Biochemist: The target is 2-phospho-L-lactate guanylyltransferase, and the binder is an antibody Fv.

Target sequence: MQATSYTYDPETRSGSVLLDDGTPVEFDAAAFDAGGLRLLRPGQRVRIETEGAGGSLRITLVTLQTL

Starting design: VH: EVQLVESGGGVVQPGRSLRLSCAASEFTFSDYHMHWVRQAPGKGLEWVALIRKDGDLKYYADSVKGRFTISRDNSKNTLYLQMNSLRAEDTAVYYCARDNRDDPYSGYYMDVWGQGTTVTVSS VL: EIVMTQSPAFMSATPGDKVNISCKASQDVQPDVNWYQQKPGEAAIFIIQEASKLGPGISPRFSGSGYGTDFTLTINNIESEDAAYYFCLQTFFTSGTFGGGTKVEIK

In silico complex, binder last:
Amino acid sequence: MQATSYTYDPETRSGSVLLDDGTPVEFDAAAFDAGGLRLLRPGQRVRIETEGAGGSLRITLVTLQTL
Amino acid sequence: EVQLVESGGGVVQPGRSLRLSCAASEFTFSDYHMHWVRQAPGKGLEWVALIRKDGDLKYYADSVKGRFTISRDNSKNTLYLQMNSLRAEDTAVYYCARDNRDDPYSGYYMDVWGQGTTVTVSS
Amino acid sequence: EIVMTQSPAFMSATPGDKVNISCKASQDVQPDVNWYQQKPGEAAIFIIQEASKLGPGISPRFSGSGYGTDFTLTINNIESEDAAYYFCLQTFFTSGTFGGGTKVEIK
């Protein structure tokens, strides 16, 4: 699933992304660290992996959009 | 004034283990992330590993992943590199380096390096 | 896996010359490239951060540029003490990658 980086805190290694419909979804350090990036800049296109749906949607991985 | 001093290098046979130490002085060691960087004879620099300041996260180069373990003891101002299953290609001078990140978006700003310790892996 | 390719591998320069060293990443690393100087028998010295930010205490004769995949270290008015190996380092991923290095000789 693709998204756009919205916020990122380098001290906590957590932040949020915007889904393509504009919905903000938060991610924690575990999801970010799993992706292998050192940091995330606002506006960057990312690939996310998720669990759940709707209001319970949870990001489990944030990394580069592959290719 | 700020100093990093590596030790524990030597000559070992392939398949053996060696533990490197890096003693830090004249700065607050626990405030800094730390790196190991190596340089094979006549070759360029190769980044090996990073440990964050509180020891909660460790990152490794693919060439050493699963064989090397970076660790630190902040109470002793000491960084370690445990090197297992050593190979001939691990032969290098090993440097420890301090990561001085003043800007949270800066990375791998290795401002202080040790003098290096030599590891030779040969039959 | 990311590859950082430096060119040239070797160059000879005359004092006062302007020297350019190239570093090319095999994939987009944004501005996340640092530069290091290493004289023979010594540990490396940090010179450039984030493609273009000069390190503290580093001569303004050094400058850097680039974004994405193509990066350049420039040494203006080169001096004899600038004879060294120069390495780029990508810092975009948590696992850093050095380039192969460029040896600069003077005279």

What is the site like?

Structural biologist: It is mostly loops, with the basic R13, R38 and R41, the acidic E11 and D33, and nonpolar residues such as P10, L37 and L64. Binder residues carry H: or L: for heavy or light chain, numbered sequentially along each; target residues have no prefix. All structures and outcomes here are computed, with no binder made or assayed.

Biochemist: What does L:F92L/L:F93E do in CDR-L3?

Structural biologist: Predicted binding is stronger, and this becomes the working design. Leucine preserves the packing against L37 and L64 and the backbone hydrogen bond with R38, so a ring seems unnecessary there. L:E93 gives up packing on L37, though its charge may suit this arginine-rich region.

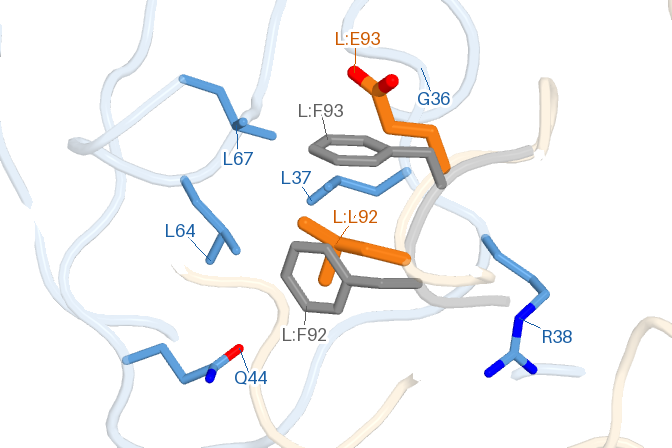
L:F92L/L:F93E near L37, R38 and L64, with old side chains gray, new ones orange and target residues blue. Throughout, dashed lines are the polar contacts of just the one model drawn; a bond that most other predictions lack is treated as absent in the text.

Biochemist: And H:Y105D/L:P31I?

Structural biologist: Computed binding goes down. Aspartate loses the tyrosine's contact with P10 and its backbone hydrogen bond to R38, while isoleucine only grazes R41, where proline packs. Either loss could be responsible.

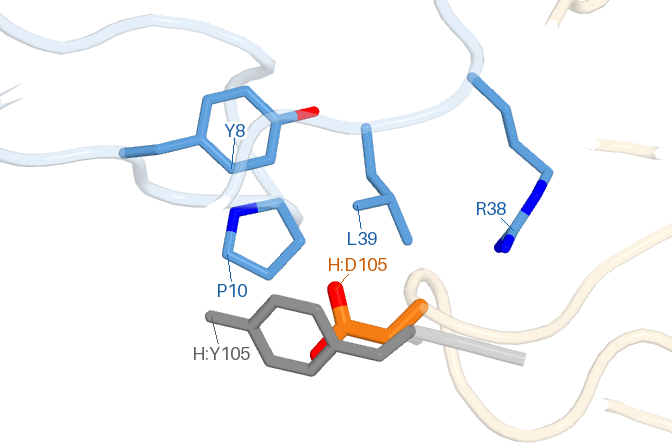
H:Y105D beside P10, R38 and L39.

Biochemist: How does H:L57V fare in CDR-H2?

Structural biologist: It is superior by the score and is kept. Valine rests against R13, which leucine hardly touches. Nearby, H:Y59 gains packing and a hydrogen bond with D33, and H:R52 bonds to the E11 backbone, although L:L92 leaves L37. The shorter side chain may let the loop settle closer.

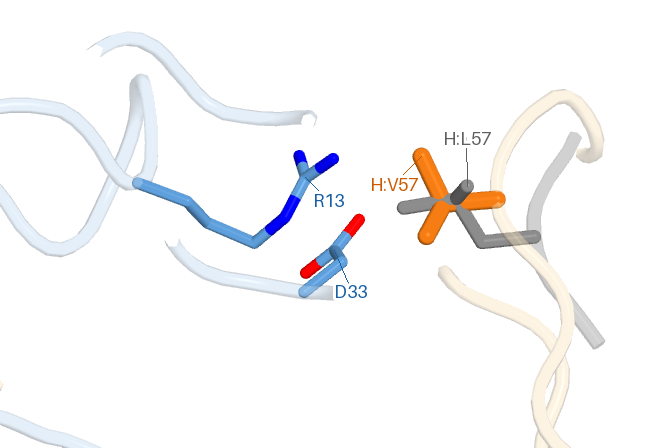
H:L57V with R13 and D33.

Biochemist: What about H:D99E/H:Y105W/L:P31L?

Structural biologist: Predicted affinity is higher, so all three carry forward. In CDR-H3, the longer glutamate reaches R38 for a salt bridge, as L:D32 loses its own to that arginine. H:W105 makes a backbone hydrogen bond to R41, while L:L31 only brushes R41. The new bridge is a plausible cause, but this round cannot separate the mutations.

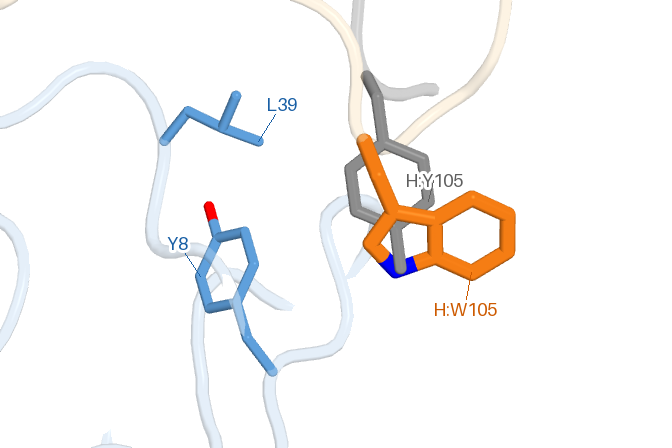
H:Y105W near Y8 and L39.

Biochemist: What comes of H:V57E/L:D32Q?

Structural biologist: That variant is expected to be a weaker binder. Glutamate exchanges packing on R13 for a place near D33, which probably repels it. In CDR-L1, neutral glutamine cannot maintain the salt bridge to R41.

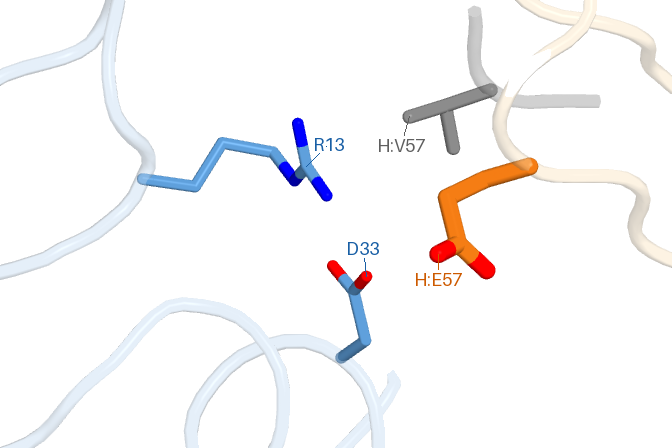
H:V57E with R13 and D33.

Biochemist: And H:P104M/L:L92I?

Structural biologist: Computed binding goes up, and both join the working design. Methionine lies against P10, which proline only skims. Isoleucine keeps the backbone bond with R38 and the contact with L64, trading L37 for L67, which L:Q27 now also meets. Better nonpolar fit at either spot could explain the gain.

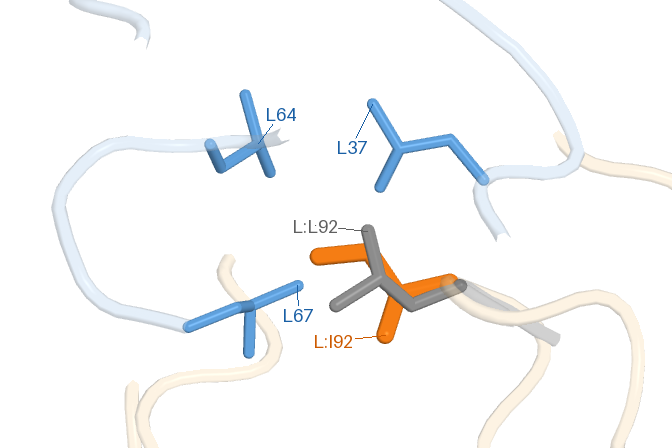
L:L92I among L37, L64 and L67.

Biochemist: How about H:Y108V/L:D28N?

Structural biologist: Predicted binding is weaker. Valine seems too short to replace the tyrosine ring against R38, and asparagine loses a marginal contact with T66 and L67. L:I92 also comes away from L67.

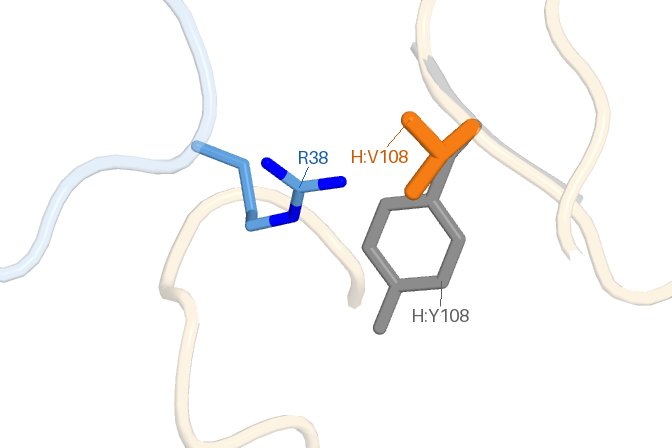
H:Y108V beside R38.

Biochemist: What happens with H:M104F/H:G107V?

Structural biologist: The pair is inferior by the score. Phenylalanine still meets P10, and valine, like glycine, hardly engages L39 or R41. L:T94 loses a hydrogen bond to G36, but the local contacts offer no clear explanation.

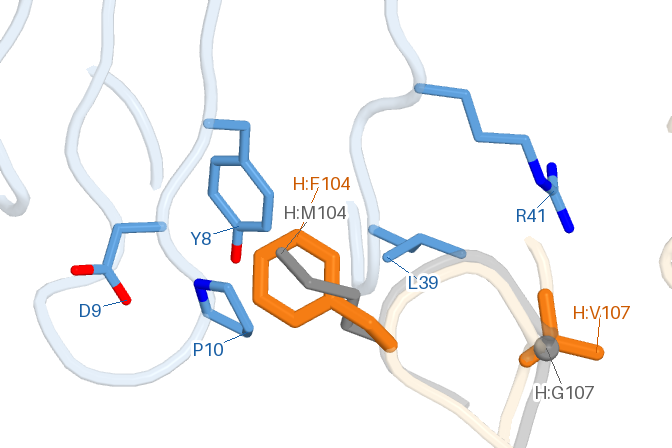
H:M104F/H:G107V near P10, L39 and R41.

Biochemist: And L:T94F alone?

Structural biologist: Predicted affinity is far lower. Phenylalanine keeps the main-chain bond with G36 and packs along G36, L37 and R38, but loses threonine's other hydrogen bonds to the G36 and L37 backbone. The salt bridge from H:K53 to E11 also disappears. A small hydroxyl side chain apparently suits this loop better than a bulky ring.

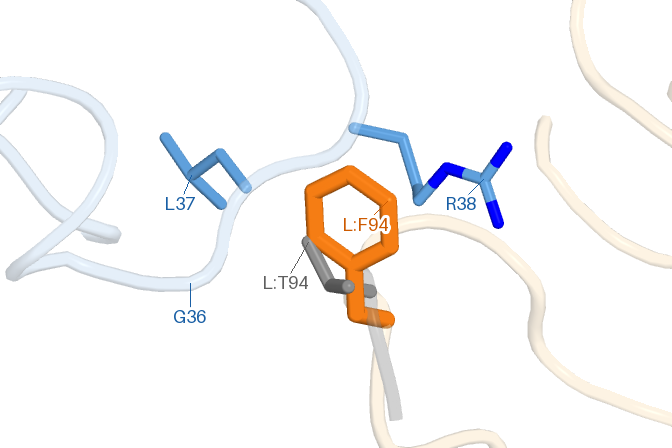
L:T94F against G36, L37 and R38.

Biochemist: What does H:R52S/L:I92K give?

Structural biologist: Computed binding goes down sharply. The variant cannot be placed reliably, so its contacts are unknown. The mutations remove an arginine that bonds to the P10 backbone and packs against R13, and put a charge where isoleucine meets L64 and L67. Either could be costly.

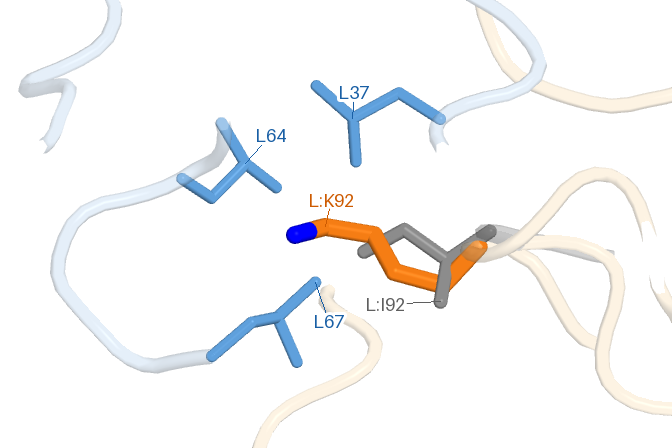
L:I92K laid onto the earlier design's pose, near L37, L64 and L67.

Biochemist: How does H:S106I/L:E93N compare?

Structural biologist: It is far inferior by the score. Both positions touch the target only lightly, before and after, so their contacts explain little. Losing a negative charge near R38 may matter, as may the lost packing of H:V57 on R13 and H:Y59 on D33.

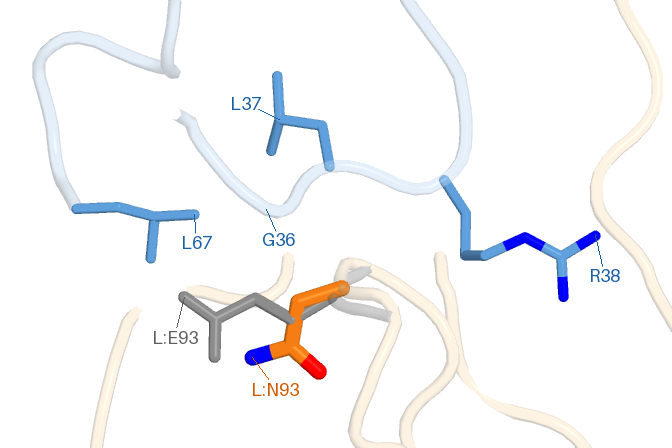
L:E93N near G36, L37, R38 and L67.

Biochemist: What about H:M104N/L:T94W?

Structural biologist: Predicted binding is much weaker. Asparagine lets go of P10, and although tryptophan retains hydrogen bonds with G36 and L37, the binder shifts and H:R52 loses its hold on P10 and R13. Bulk at L:94 again looks unwelcome, though this round does not isolate it.

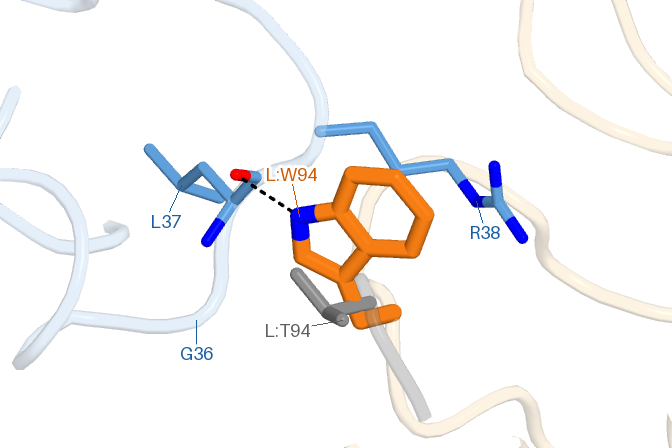
L:T94W beside G36, L37 and R38.

Biochemist: And H:R52P/H:Y59E?

Structural biologist: Predicted affinity is lower. Proline drops the arginine's contacts with P10 and R13, and glutamate drops the tyrosine's hydrogen bond and packing with D33, an unlikely partner for another acid. A new salt bridge from H:D56 to R13 apparently fails to compensate.

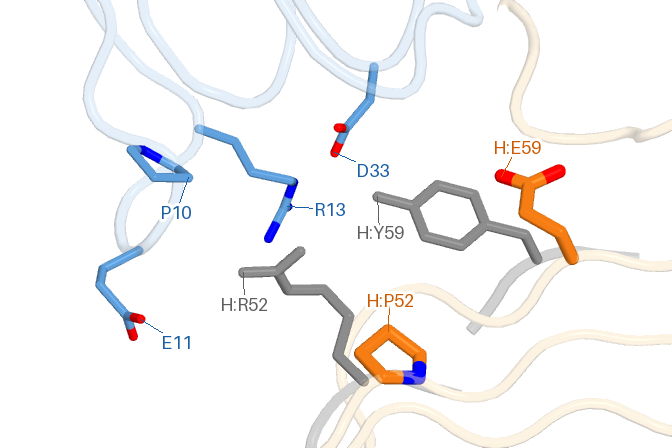
H:R52P/H:Y59E with P10, E11, R13 and D33.

Biochemist: What follows from H:Y59S/H:R101K?

Structural biologist: This is expected to be a much weaker binder. Serine no longer reaches D33, and H:L50 loses its packing against R38. Lysine avoids the close approach of H:R101 to the like-charged R38, but any relief seems outweighed.

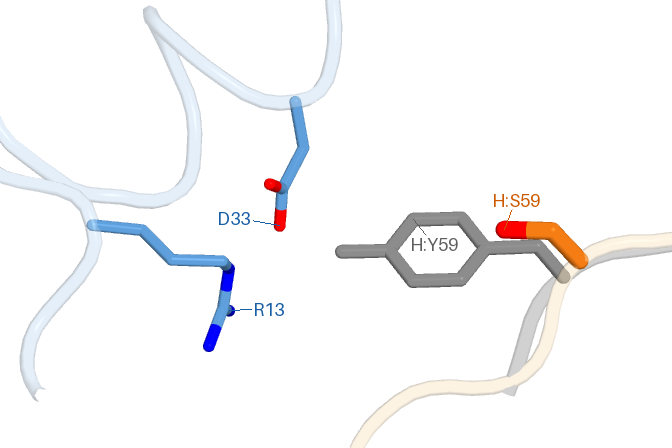
H:Y59S near R13 and D33.

Biochemist: How about H:L50T/H:G107A?

Structural biologist: Computed binding is about level, and the working design stays as it is. Threonine only grazes R38, where leucine packs, and alanine remains at the fringe of L39 and R41. H:Y59 also loses D33 here, so that contact alone may not explain the previous two rounds.

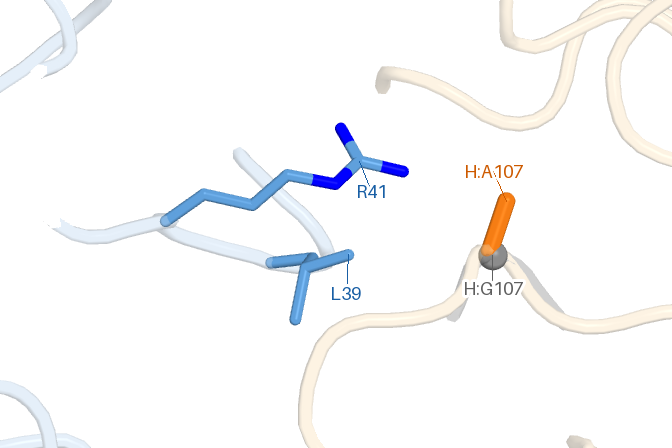
H:G107A beside L39 and R41.

Biochemist: What does H:M104P/L:I92F/L:E93F do?

Structural biologist: Predicted affinity is much lower with these starting residues restored. Proline still meets P10 and both phenylalanines rest on L37, but packing on L67 is lost, along with the charge of L:E93 and a hydrogen bond from L:T94 to G36. Covering L37 with rings seems a poor exchange.

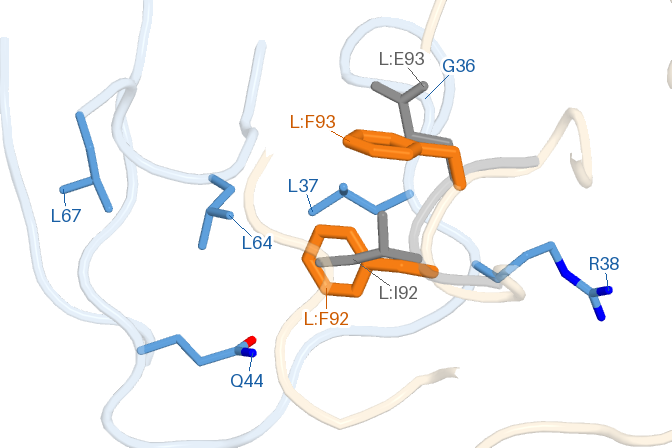
L:I92F/L:E93F near L37, R38, L64 and L67.

Biochemist: And H:Y108W?

Structural biologist: It is inferior by the score. Both rings lie against R38, so the contacts do not reveal why.

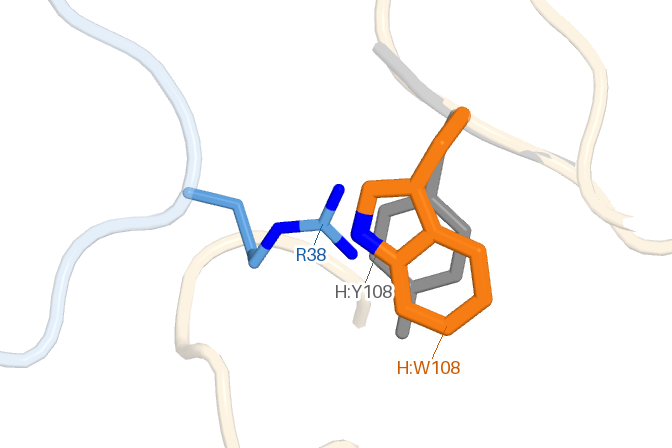
H:Y108W beside R38.

Biochemist: What about H:W105Y?

Structural biologist: Predicted binding is essentially unchanged, and tryptophan stays. Tyrosine makes the same backbone hydrogen bond to R41 and packs equally against R41 and P42. This suggests that the earlier gain from H:D99E/H:Y105W/L:P31L does not depend on tryptophan.

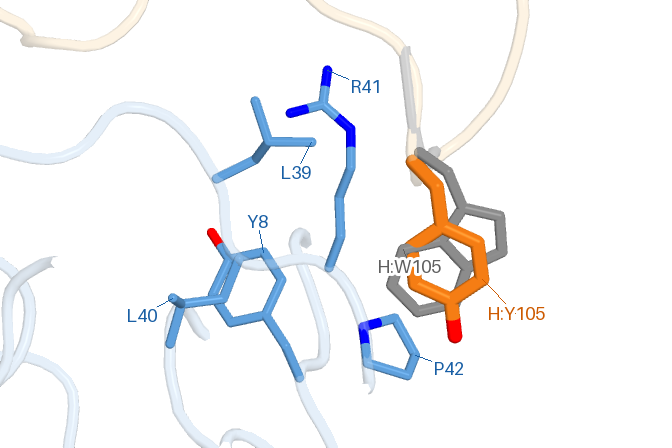
H:W105Y near L39, R41 and P42.

Biochemist: Which design is best overall?

Structural biologist: The working design from round six, which is expected to be a far stronger binder than the start and has a confidently modelled interface. It carries H:L57V/H:D99E/H:P104M/H:Y105W and L:P31L/L:F92I/L:F93E.

Its sequence: VH: EVQLVESGGGVVQPGRSLRLSCAASEFTFSDYHMHWVRQAPGKGLEWVALIRKDGDVKYYADSVKGRFTISRDNSKNTLYLQMNSLRAEDTAVYYCARENRDDMWSGYYMDVWGQGTTVTVSS VL: EIVMTQSPAFMSATPGDKVNISCKASQDVQLDVNWYQQKPGEAAIFIIQEASKLGPGISPRFSGSGYGTDFTLTINNIESEDAAYYFCLQTIETSGTFGGGTKVEIK

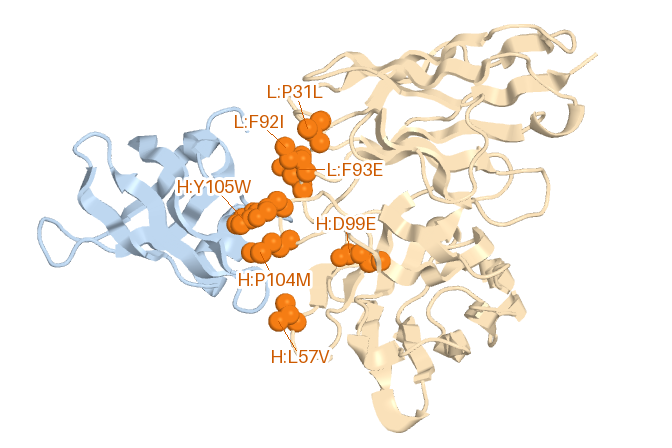
The whole final complex, with the target pale blue, the binder pale orange and side chains that differ from the start as orange spheres.

Biochemist: So what does this target want from a binder?

Structural biologist: The predictions favor acids facing R38 and R41: H:E99 for the former, L:D32 and L:E50 for the latter. They also favor aromatic packing there, with tyrosine at H:108 and either tyrosine or tryptophan at H:105. Along the backbone from G36 to R38, the clearest preference is for the small, hydrogen-bonding L:T94, with L:E93 beside it.

Around that core, they favor nonpolar side chains of moderate size: L:I92 on L64 and L67, H:M104 on P10 and H:V57 on R13. H:R52 and H:Y59 add hydrogen bonds to P10 and D33. Many of these preferences rest on combined mutations and remain tentative.

The predictions argue against large rings at L:92 through L:94, lysine at L:92, acids at H:57, H:59 or H:105, and small replacements for H:R52, H:Y59 or H:Y108.